Designing a minibinder for an archaeal DUF5615 domain-containing protein

Target sequence, possibly one domain of the full protein: MKFLLDANLPYSSADIFKNFNHKTEHSRKIGLGKVTDKEIIKYAIKNNQILVTKDLGFGDIRKYPIKEHKGIIILRVPFYYVAKQINEVLFNFLESIKKRKIEIENSLTIIEINKFRIRK

Starting minibinder, 89 residues: NEEEEEEEEEFEEEMKEFLEQFRELLKNGGTLELFFFMLPNSSEGDPVTVRYLDKDGNPVPLPFVVPLKFQELFQERVNEVIEEVEEEQ

The predicted pose of the binder on its target:
């Protein structure tokens, strides 16, 4: 799978996705660190990427209809979580979907500390 | 073996009514929500909780529980329904 990490995610989070053999870009490393929400999702769609973000606004299916994107993942964790804690949650998520063969493409996924939800 | 085949056939029959309701839900602008736990002692046997959401995001009271052993079959059937509805539109 292909992922685009939003600017508010740690740089090190890209390595978590790459360790699971996913092609992964971080928006700040490709010059998209200060673009609008519309610009970041447009880039992800054009490049067949799942957008990964902490911005709950991307969960509005009226604004971002599920059938119009390649996938959105929203990480919903406490604001005081640092890179290590964020990466542990991401690792547990990626391990879970690999073990269970769960499909997250073309869907809206909300990740919390010990659970996740997928809307299709 | 016969026991596994019977279980799969029973699940497919139970799933048939669910998928027909899901097809009608999709045609009317609804969505499906799947819910998963990520517990440290990883349970390959934990069921997937499924619920319908109507076009306004309200839950429809028809939860459907999918055993882990049938999760791949369920995903295949859900994807087929989604593709069929998209082709009809």
């Amino acid at each position: 799978m292909k992922f685009l990490l939003d600017a508010n995610l740690p740089y090190s989070s890209a390595d978590i996705f790459k360790n699971f053999n996913h092609k992964t870009e971080h928006s700040r490393k490709i010059g998209l660190g200060k673009v609008t929400d519309k610009e970041i999702i447009k880039y992800a769609i054009k490049n067949n990427q799942i957008l990964v973000t902490k911005d709950l606004g991307f969960g509005d299916i009226r604004k971002y209809p599920i059938k119009e994107h390649k996938g959105i993942i929203i990480l919903r964790v406490p604001f005081y979580y640092v890179a290590k804690q964020i990466n542990e949650v991401l690792f547990n998520f990626l391990e879970s979907i690999k073990k269970r063969k769960i499909e997250i493409e073309n869907s809206l996924t909300i990740i919390e500390i010990n659970k996740f939800r997928i809307r299709k | 073996n016969e026991e596994e085949e019977e279980e799969e056939e029973e699940f497919e029959e139970e799933m048939k009514e669910f998928l027909e309701q899901f097809r009608e839900l999709l045609k009317n602008g609804g969505t499906l929500e799947l819910f998963f736990f990520m517990l440290p002692n990883s349970s390959e046997g934990d069921p997937v909780t499924v619920r319908y959401l109507d076009k306004d995001g309200n839950p429809v009271p028809l939860p459907f529980v999918v055993p882990l052993k049938f999760q791949e079959l369920f995903q295949e059937r859900v994807n087929e329904v989604i593709e069929e509805v998209e082709e009809e539109q």

The site centers on the target's last strand, where hydrophobic Phe116 and Ile118 alternate with basic Arg117 and Arg119, followed by Lys120. Nearby, the target offers a loop carrying Asn114 and Lys115, a helix bearing Asn92, Phe93, Ser96, Lys99 and Arg100, and a loop containing Ile102.

All structures and binding outcomes here are computed predictions, not measurements. Each step makes one or more swaps in the binder and is compared with the template, the best design so far.

Problem: What does Asn41→Val + Leu68→Pro do to the starting design?

Solution: The predicted effect is strongly positive, and both swaps enter the template. The starting design has no reliable placement on the target, whereas this one docks with its loop residue Val41 against target Lys99. Pro68, in the binder's second helix, makes no lasting contact. Valine may suit the hydrocarbon stem of lysine better than polar asparagine does, but neither swap can be credited alone.

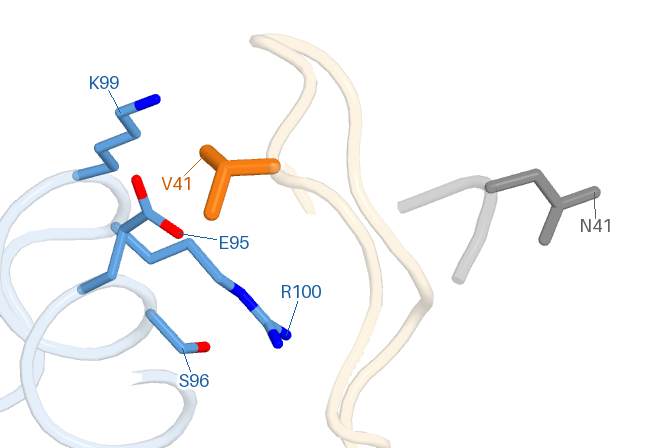
Asn41→Val near target Ser96, Lys99 and Arg100, with the old binder overlaid on the new pose, the old side chain gray, the new one orange and target residues blue. Each close-up shows one of several predicted models, with close polar atoms joined by dashes; the discussion ignores those that don't recur across predictions.

Problem: How does Val48→Ala, in the binder's second strand, fare?

Solution: It is predicted to be very damaging. Val48 only grazes target Arg100, and alanine loses that touch. So faint a contact hardly explains the drop; valine may also support the binder's own sheet, since beta-branched residues favor strands.

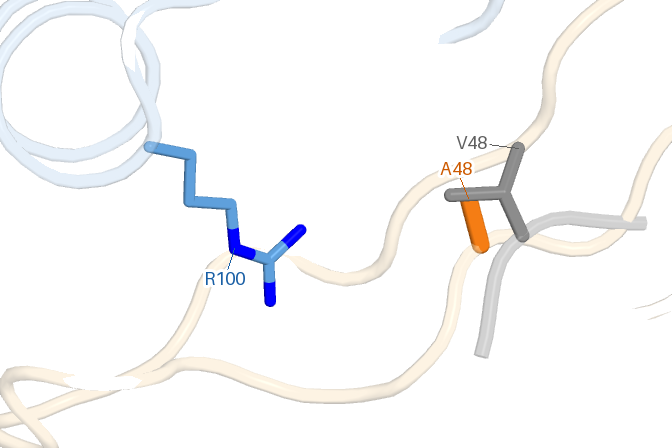
Val48→Ala beside target Arg100.

Problem: What follows from Phe35→Glu + Met38→Phe, in the first strand and the loop after it?

Solution: The predicted effect is strongly negative. In the template, Phe35 rests on target Arg117, while Met38 nestles among target Asn92, Phe93, Asn114, Lys115 and Phe116 and forms a backbone hydrogen bond with Asn114. With both changed, the binder has no dependable docking, and the blame cannot be divided from this step alone.

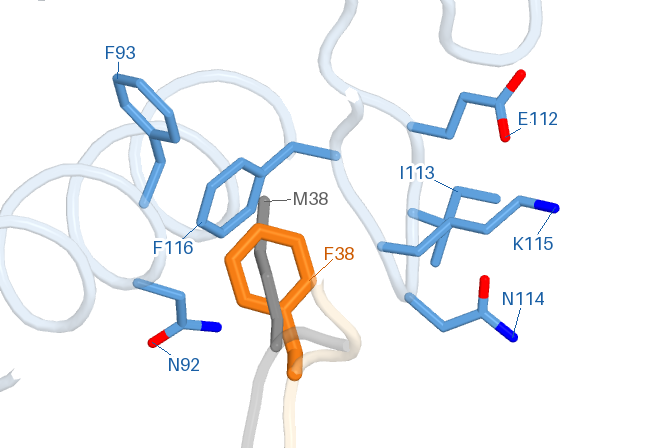
Met38→Phe among target Asn92, Phe93, Asn114 and Phe116.

Problem: What about Thr31→Ser + Met38→Phe?

Solution: This pair is predicted to be severely damaging. Thr31, in the first strand, hydrogen-bonds to target Arg119 and leans on target Lys120, whereas serine merely brushes them. Threonine's methyl group may help orient its hydroxyl. Phe38 keeps methionine's partners and adds target Ile113, so the visible loss is at position 31.

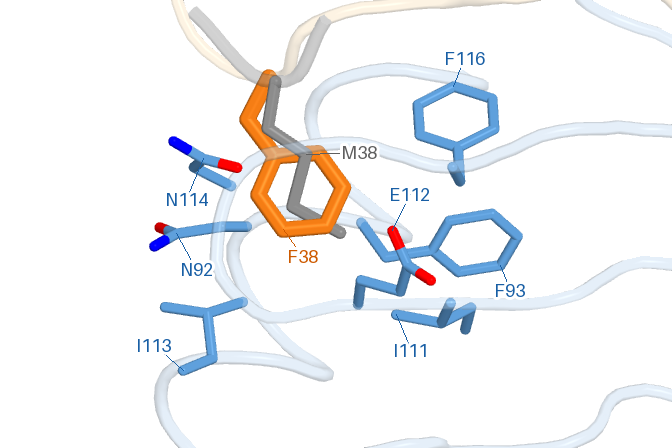
Met38→Phe with target Asn92, Phe93, Ile113 and Phe116.

Problem: How does Leu34→Ile + Met38→Phe compare with the template?

Solution: Its predicted effect is negative. Ile34 retains the first strand's backbone hydrogen bond to target Ile118 but loses leucine's packing on target Lys120. Phe38 trades target Asn92 for Ile113. Both swaps preserve hydrophobicity while altering shape, and either could contribute.

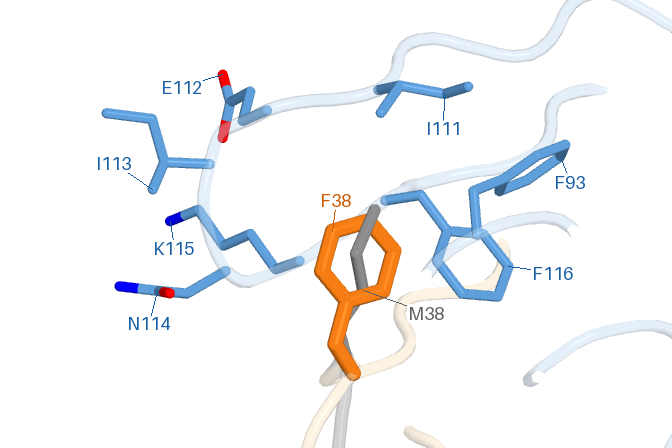
Met38→Phe beside target Phe93, Ile113, Asn114 and Phe116.

Problem: What does Met38→Phe do by itself?

Solution: It is predicted to be damaging. The ring reaches target Val89 and Ile113 and the backbone bond to target Asn114 survives, but contact with target Asn92 disappears. In this template, flexible methionine probably fits the patch better than a rigid ring. The larger losses with Glu35 or Ser31 suggest that those swaps add costs of their own.

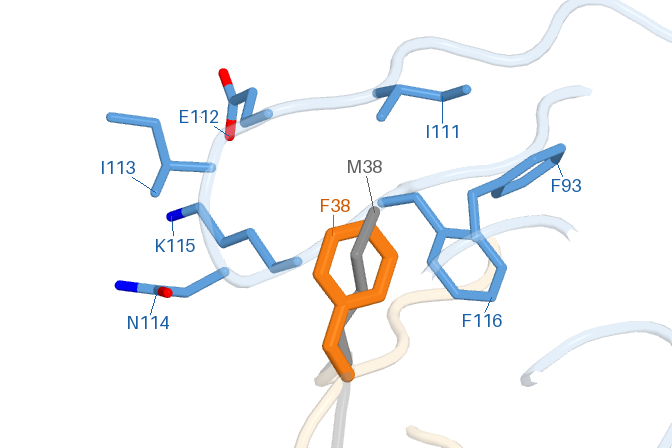
Met38→Phe near target Phe93 and Ile111 through Phe116.

Problem: What happens with the adjacent loop swaps Phe37→Pro + Met38→Phe?

Solution: The predicted effect is sharply negative. The template's backbone at Phe37 hydrogen-bonds to target Arg100, next to the packing made by Met38, while the variant cannot be placed with confidence. Proline restricts the backbone and may, in this template, make the neighboring ring harder to accommodate.

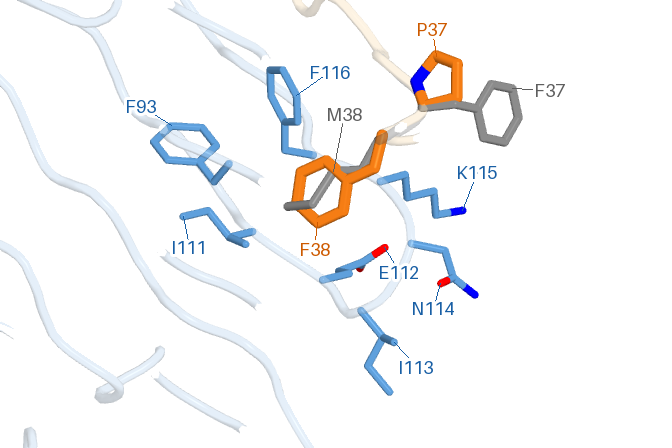
Phe37→Pro + Met38→Phe with target Phe93, Asn114, Lys115 and Phe116.

Problem: What comes of Leu32→Phe + Met38→Arg?

Solution: The combination is predicted to be highly damaging. Leu32, in the first strand, pairs its backbone with target Lys120 in the template, but the variant finds no convincing position. Arginine brings a charge to a position that lay against target Phe93 and Phe116, a plausible penalty, though the bulkier Phe32 may also matter.

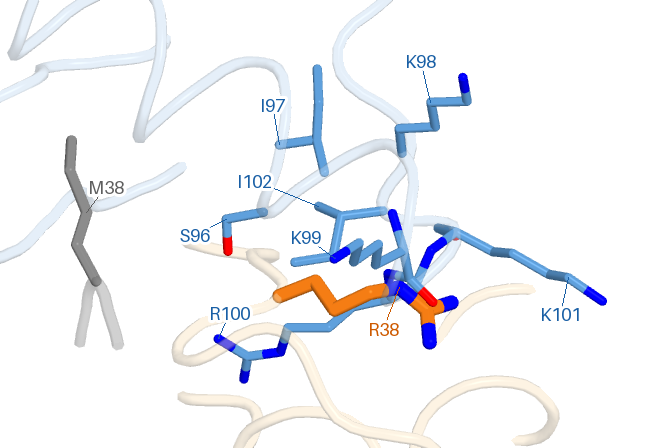
Met38→Arg overlaid on the earlier pose, with target Ser96 through Ile102.

Problem: How does the design respond to Leu26→Val + Phe36→Leu?

Solution: A large negative effect is predicted. Phe36, in the first strand, lies against target Ile102, Phe116 and Ile118. Leucine keeps the backbone bond to target Phe116 and picks up target Arg100, but loses Ile118, suggesting that it spans this hydrophobic patch less well. Val26 also gives up the first helix's faint contact with target Lys120, so the cause is not isolated.

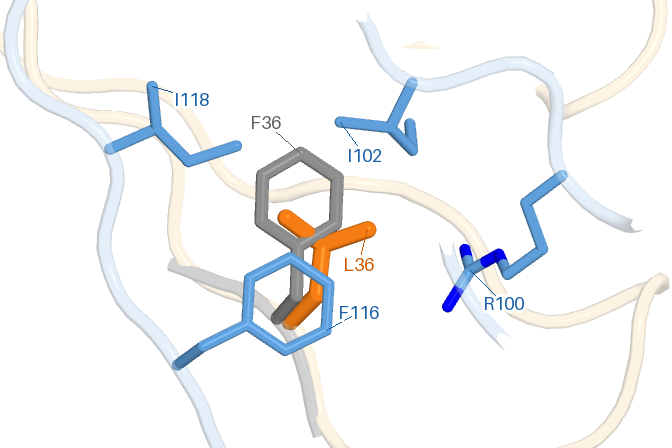
Phe36→Leu among target Arg100, Ile102, Phe116 and Ile118.

Problem: What is the effect of Leu32→Lys + Asp46→Glu + Asp56→Glu + Gly57→Ala?

Solution: The set is predicted to be very damaging, and no reliable complex emerges. In the template, Leu32 pairs with target Lys120, loop residue Asp56 forms a salt bridge with target Arg62, and loop residues Asp46 and Gly57 skim target Arg100 and Arg119, respectively. Lysine beside a basic target strand may be unfavorable, but any of the swaps could be responsible.

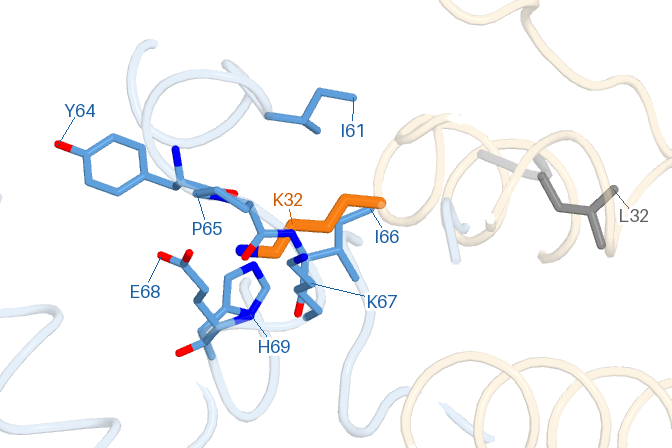
Leu32→Lys overlaid on the earlier pose, with target Ile61 and Tyr64 through His69.

Problem: What does Phe37→Pro do alone?

Solution: The predicted effect is negative. Proline lies against target Arg100 but loses the backbone hydrogen bond to it. Binder Leu39 gains a backbone hydrogen bond to target Ser96 and packing on target Ser96 and Lys99. The loop appears to rearrange, and the added contacts do not yield a better design.

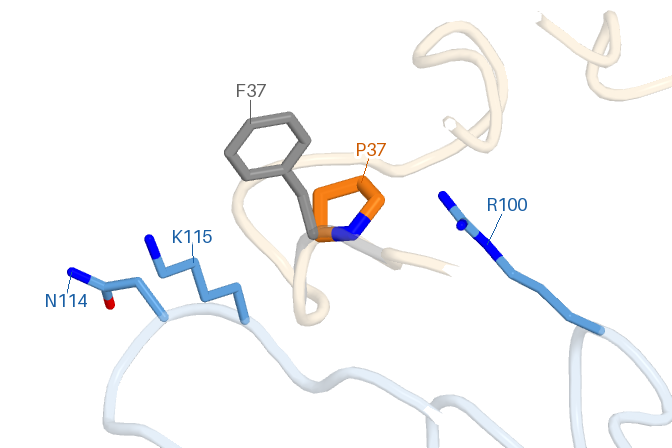
Phe37→Pro near target Arg100, Asn114 and Lys115.

Problem: How does Ile82→Gln, in the second helix, turn out?

Solution: It is predicted to be damaging. Both side chains only graze target Lys120. Elsewhere, Phe37 loses its hydrogen bond to target Arg100, while Gln71 gains one to that arginine and Leu39 gains one to target Ser96. These shifts give no clear explanation; polar glutamine might disturb the helix's packing within the binder.

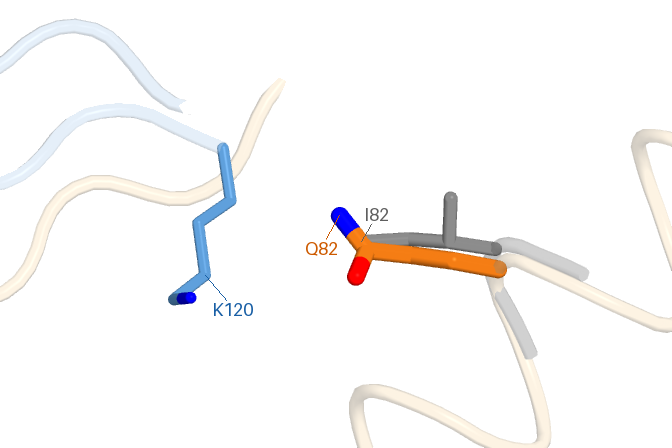
Ile82→Gln beside target Lys120.

Problem: And Gln71→Tyr, in the same helix?

Solution: This swap is predicted to be advantageous and joins the template. Glutamine makes glancing contact with target Arg100, Lys101 and Ile102, whereas tyrosine settles against Ile102. Its broad ring probably offers a better surface to this hydrophobic residue, which binder Phe36 also contacts.

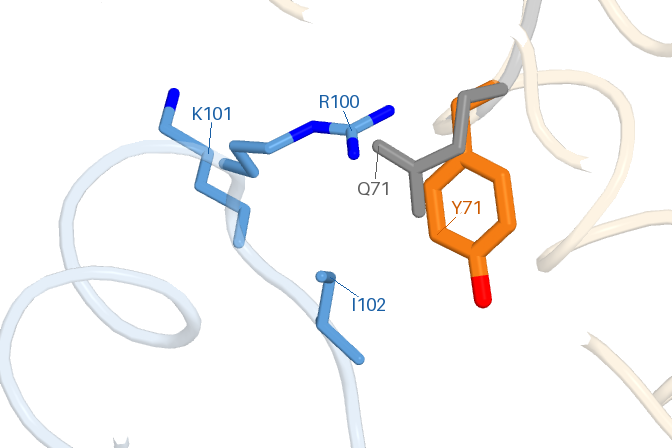
Gln71→Tyr with target Arg100, Lys101 and Ile102.

Problem: With Tyr71 in place, what does Met38→Phe do?

Solution: The predicted effect is strongly negative. Phe38 gains target Ile113 but loses target Phe93, while binder Phe37 picks up target Lys115. The lost partner differs from that in the earlier single swap, but both results suggest that the ring is a poor direct substitute for methionine on this patch.

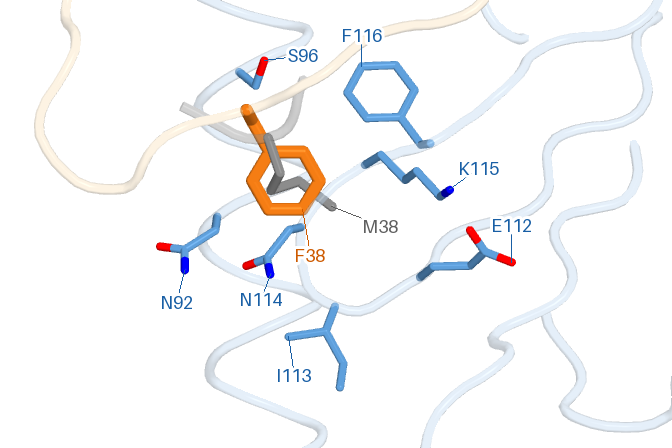
Met38→Phe near target Asn92, Ser96, Ile113 and Phe116.

Problem: How does Phe35→Glu fare on its own?

Solution: It is predicted to be damaging. Glutamate still lies against target Arg117 and adds a salt bridge to target Lys115. An exposed charge pair competes with water, and in this template it may not repay the loss of an aromatic face against arginine.

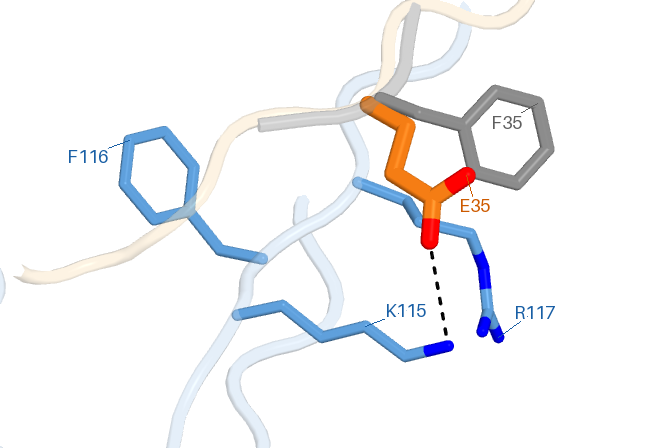
Phe35→Glu beside target Lys115, Phe116 and Arg117.

Problem: What does Phe37→Pro + Met38→Phe do on the template carrying Tyr71?

Solution: Here the predicted effect is positive, and both swaps are carried forward. Position 37 touches the target only lightly before and after. Phe38 gives up methionine's close packing and just skims target Asn114, Lys115 and Phe116. Instead, binder Leu39 packs against target Phe93 and Asn114 and takes over the backbone bond to Asn114. The loop seems to shift by one residue, presenting leucine to the patch. The same pair is very damaging in the predictions with Gln71, so its value depends on the rest of the binder.

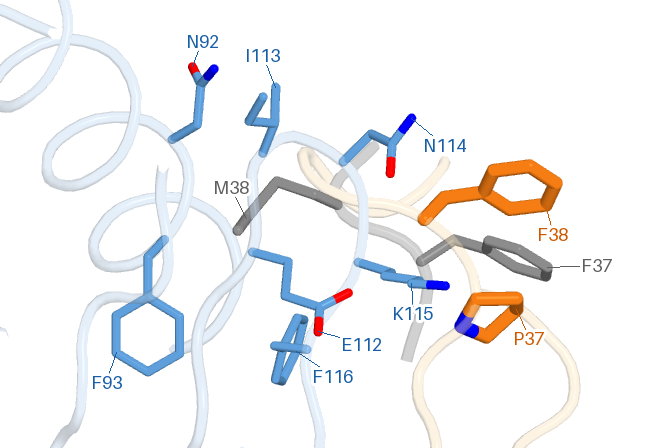
Phe37→Pro + Met38→Phe with target Asn92, Phe93, Asn114 and Phe116.

Problem: What happens with Leu34→Ile alone?

Solution: It is predicted to be tolerated, with essentially no change, and the template keeps leucine. Isoleucine preserves the backbone bond to target Ile118 and contact with target Lys120 but loses packing on Ile118. New contacts from Glu33 to target Arg117 and from Ile82 to target Lys120 may compensate.

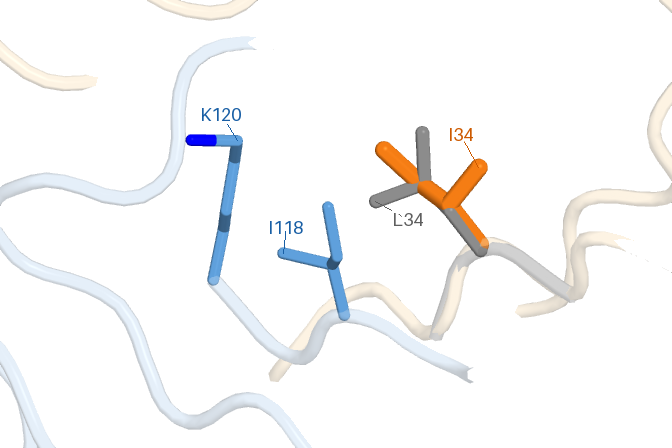
Leu34→Ile beside target Ile118 and Lys120.

Problem: What results from Glu2→Ser + Leu34→Ile + Phe35→Glu + Tyr52→Ile?

Solution: The set is predicted to be advantageous and becomes the template. Ile34 keeps its backbone bond to target Ile118 while losing packing on target Ile118 and Lys120. Glu35 replaces packing on target Lys115 with a salt bridge and stays against target Arg117. Positions 2, in the first helix, and 52, in the second strand, have no persistent target contact before or after. The same salt bridge accompanied a loss earlier, so it cannot explain the gain alone; the shifted loop or changes within the binder may matter.

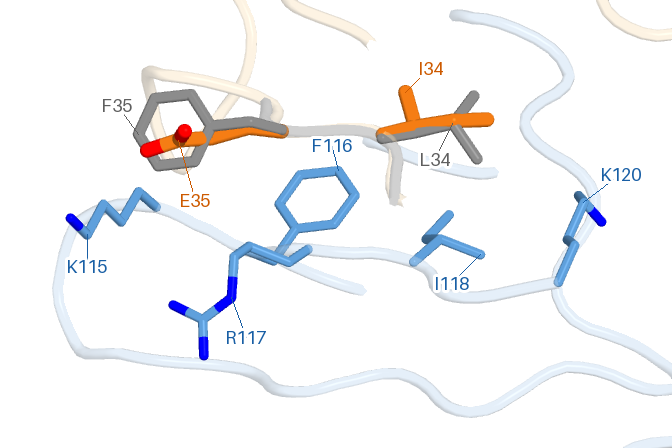
Leu34→Ile + Phe35→Glu along target Lys115, Arg117, Ile118 and Lys120.

Problem: How does Pro40→Arg + Leu53→Pro fare?

Solution: The predicted effect is heavily negative. In the template, loop residue Pro40 rests on target Asn92 and second-strand Leu53 on target Arg119; the variant has no trustworthy placement. Proline lacks the backbone hydrogen used in strand pairing, and removing Pro40 may loosen the loop, so either swap could be at fault.

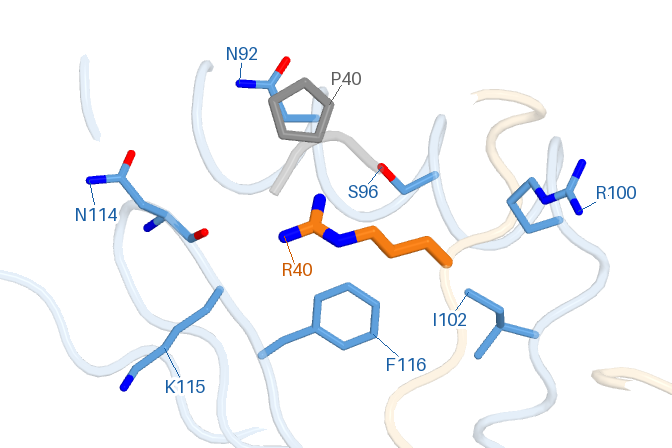
Pro40→Arg overlaid on the earlier pose, with target Asn92, Ser96, Arg100 and Phe116.

The best design overall carries Glu2→Ser + Leu34→Ile + Phe35→Glu + Phe37→Pro + Met38→Phe + Asn41→Val + Tyr52→Ile + Leu68→Pro + Gln71→Tyr. Its modelled interface is confident, and it is predicted to be far better than the start.

Final sequence: NSEEEEEEEEFEEEMKEFLEQFRELLKNGGTLEIEFPFLPVSSEGDPVTVRILDKDGNPVPLPFVVPPKFYELFQERVNEVIEEVEEEQ

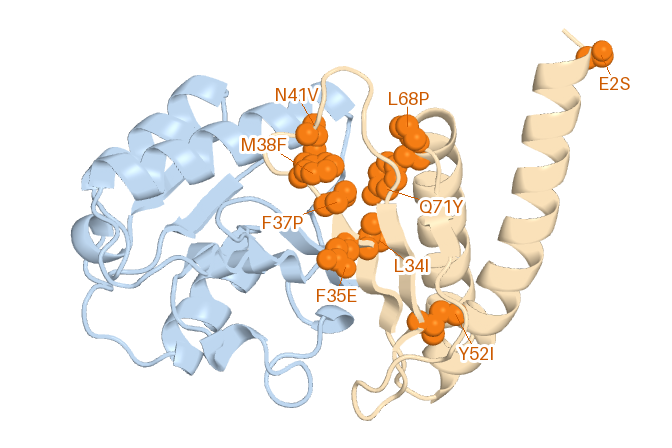
The whole final complex, with the target pale blue, the binder pale orange and side chains that differ from the start as orange spheres.

What does this target want from a binder? The predictions favor a strand that pairs with the target's last strand, joining the backbones of binder Leu32, Ile34 and Phe36 to target Lys120, Ile118 and Phe116, respectively. They favor keeping an aromatic ring at position 36 over target Ile102, Phe116 and Ile118, and threonine at 31 for its hydrogen bond to target Arg119. Position 34 accepts leucine or isoleucine. Acidic Glu33 and Glu35 meet target Arg117 and Lys115, although Glu35 is favored only in combination.

The predictions also favor a nonaromatic hydrophobic loop residue against target Phe93 and Phe116, backbone-bonded to target Asn114: Met38, or Leu39 once Pro37 and Phe38 accompany Tyr71. In the final design, small nonpolar Pro40 and Val41 cover target Asn92 and Ser96. From the second helix, aromatic Tyr71 packs against target Ile102, while polar Gln75 and Asn79 hydrogen-bond to target Glu103.

They disfavor trimming Val48 to alanine, putting glutamine at position 82, and introducing Pro37 or Phe38 alone. Combinations that put positive charge at 32, 38 or 40, the last paired with a proline in the second strand, are also best avoided in these models, as each leaves the binder without a reliable predicted docking.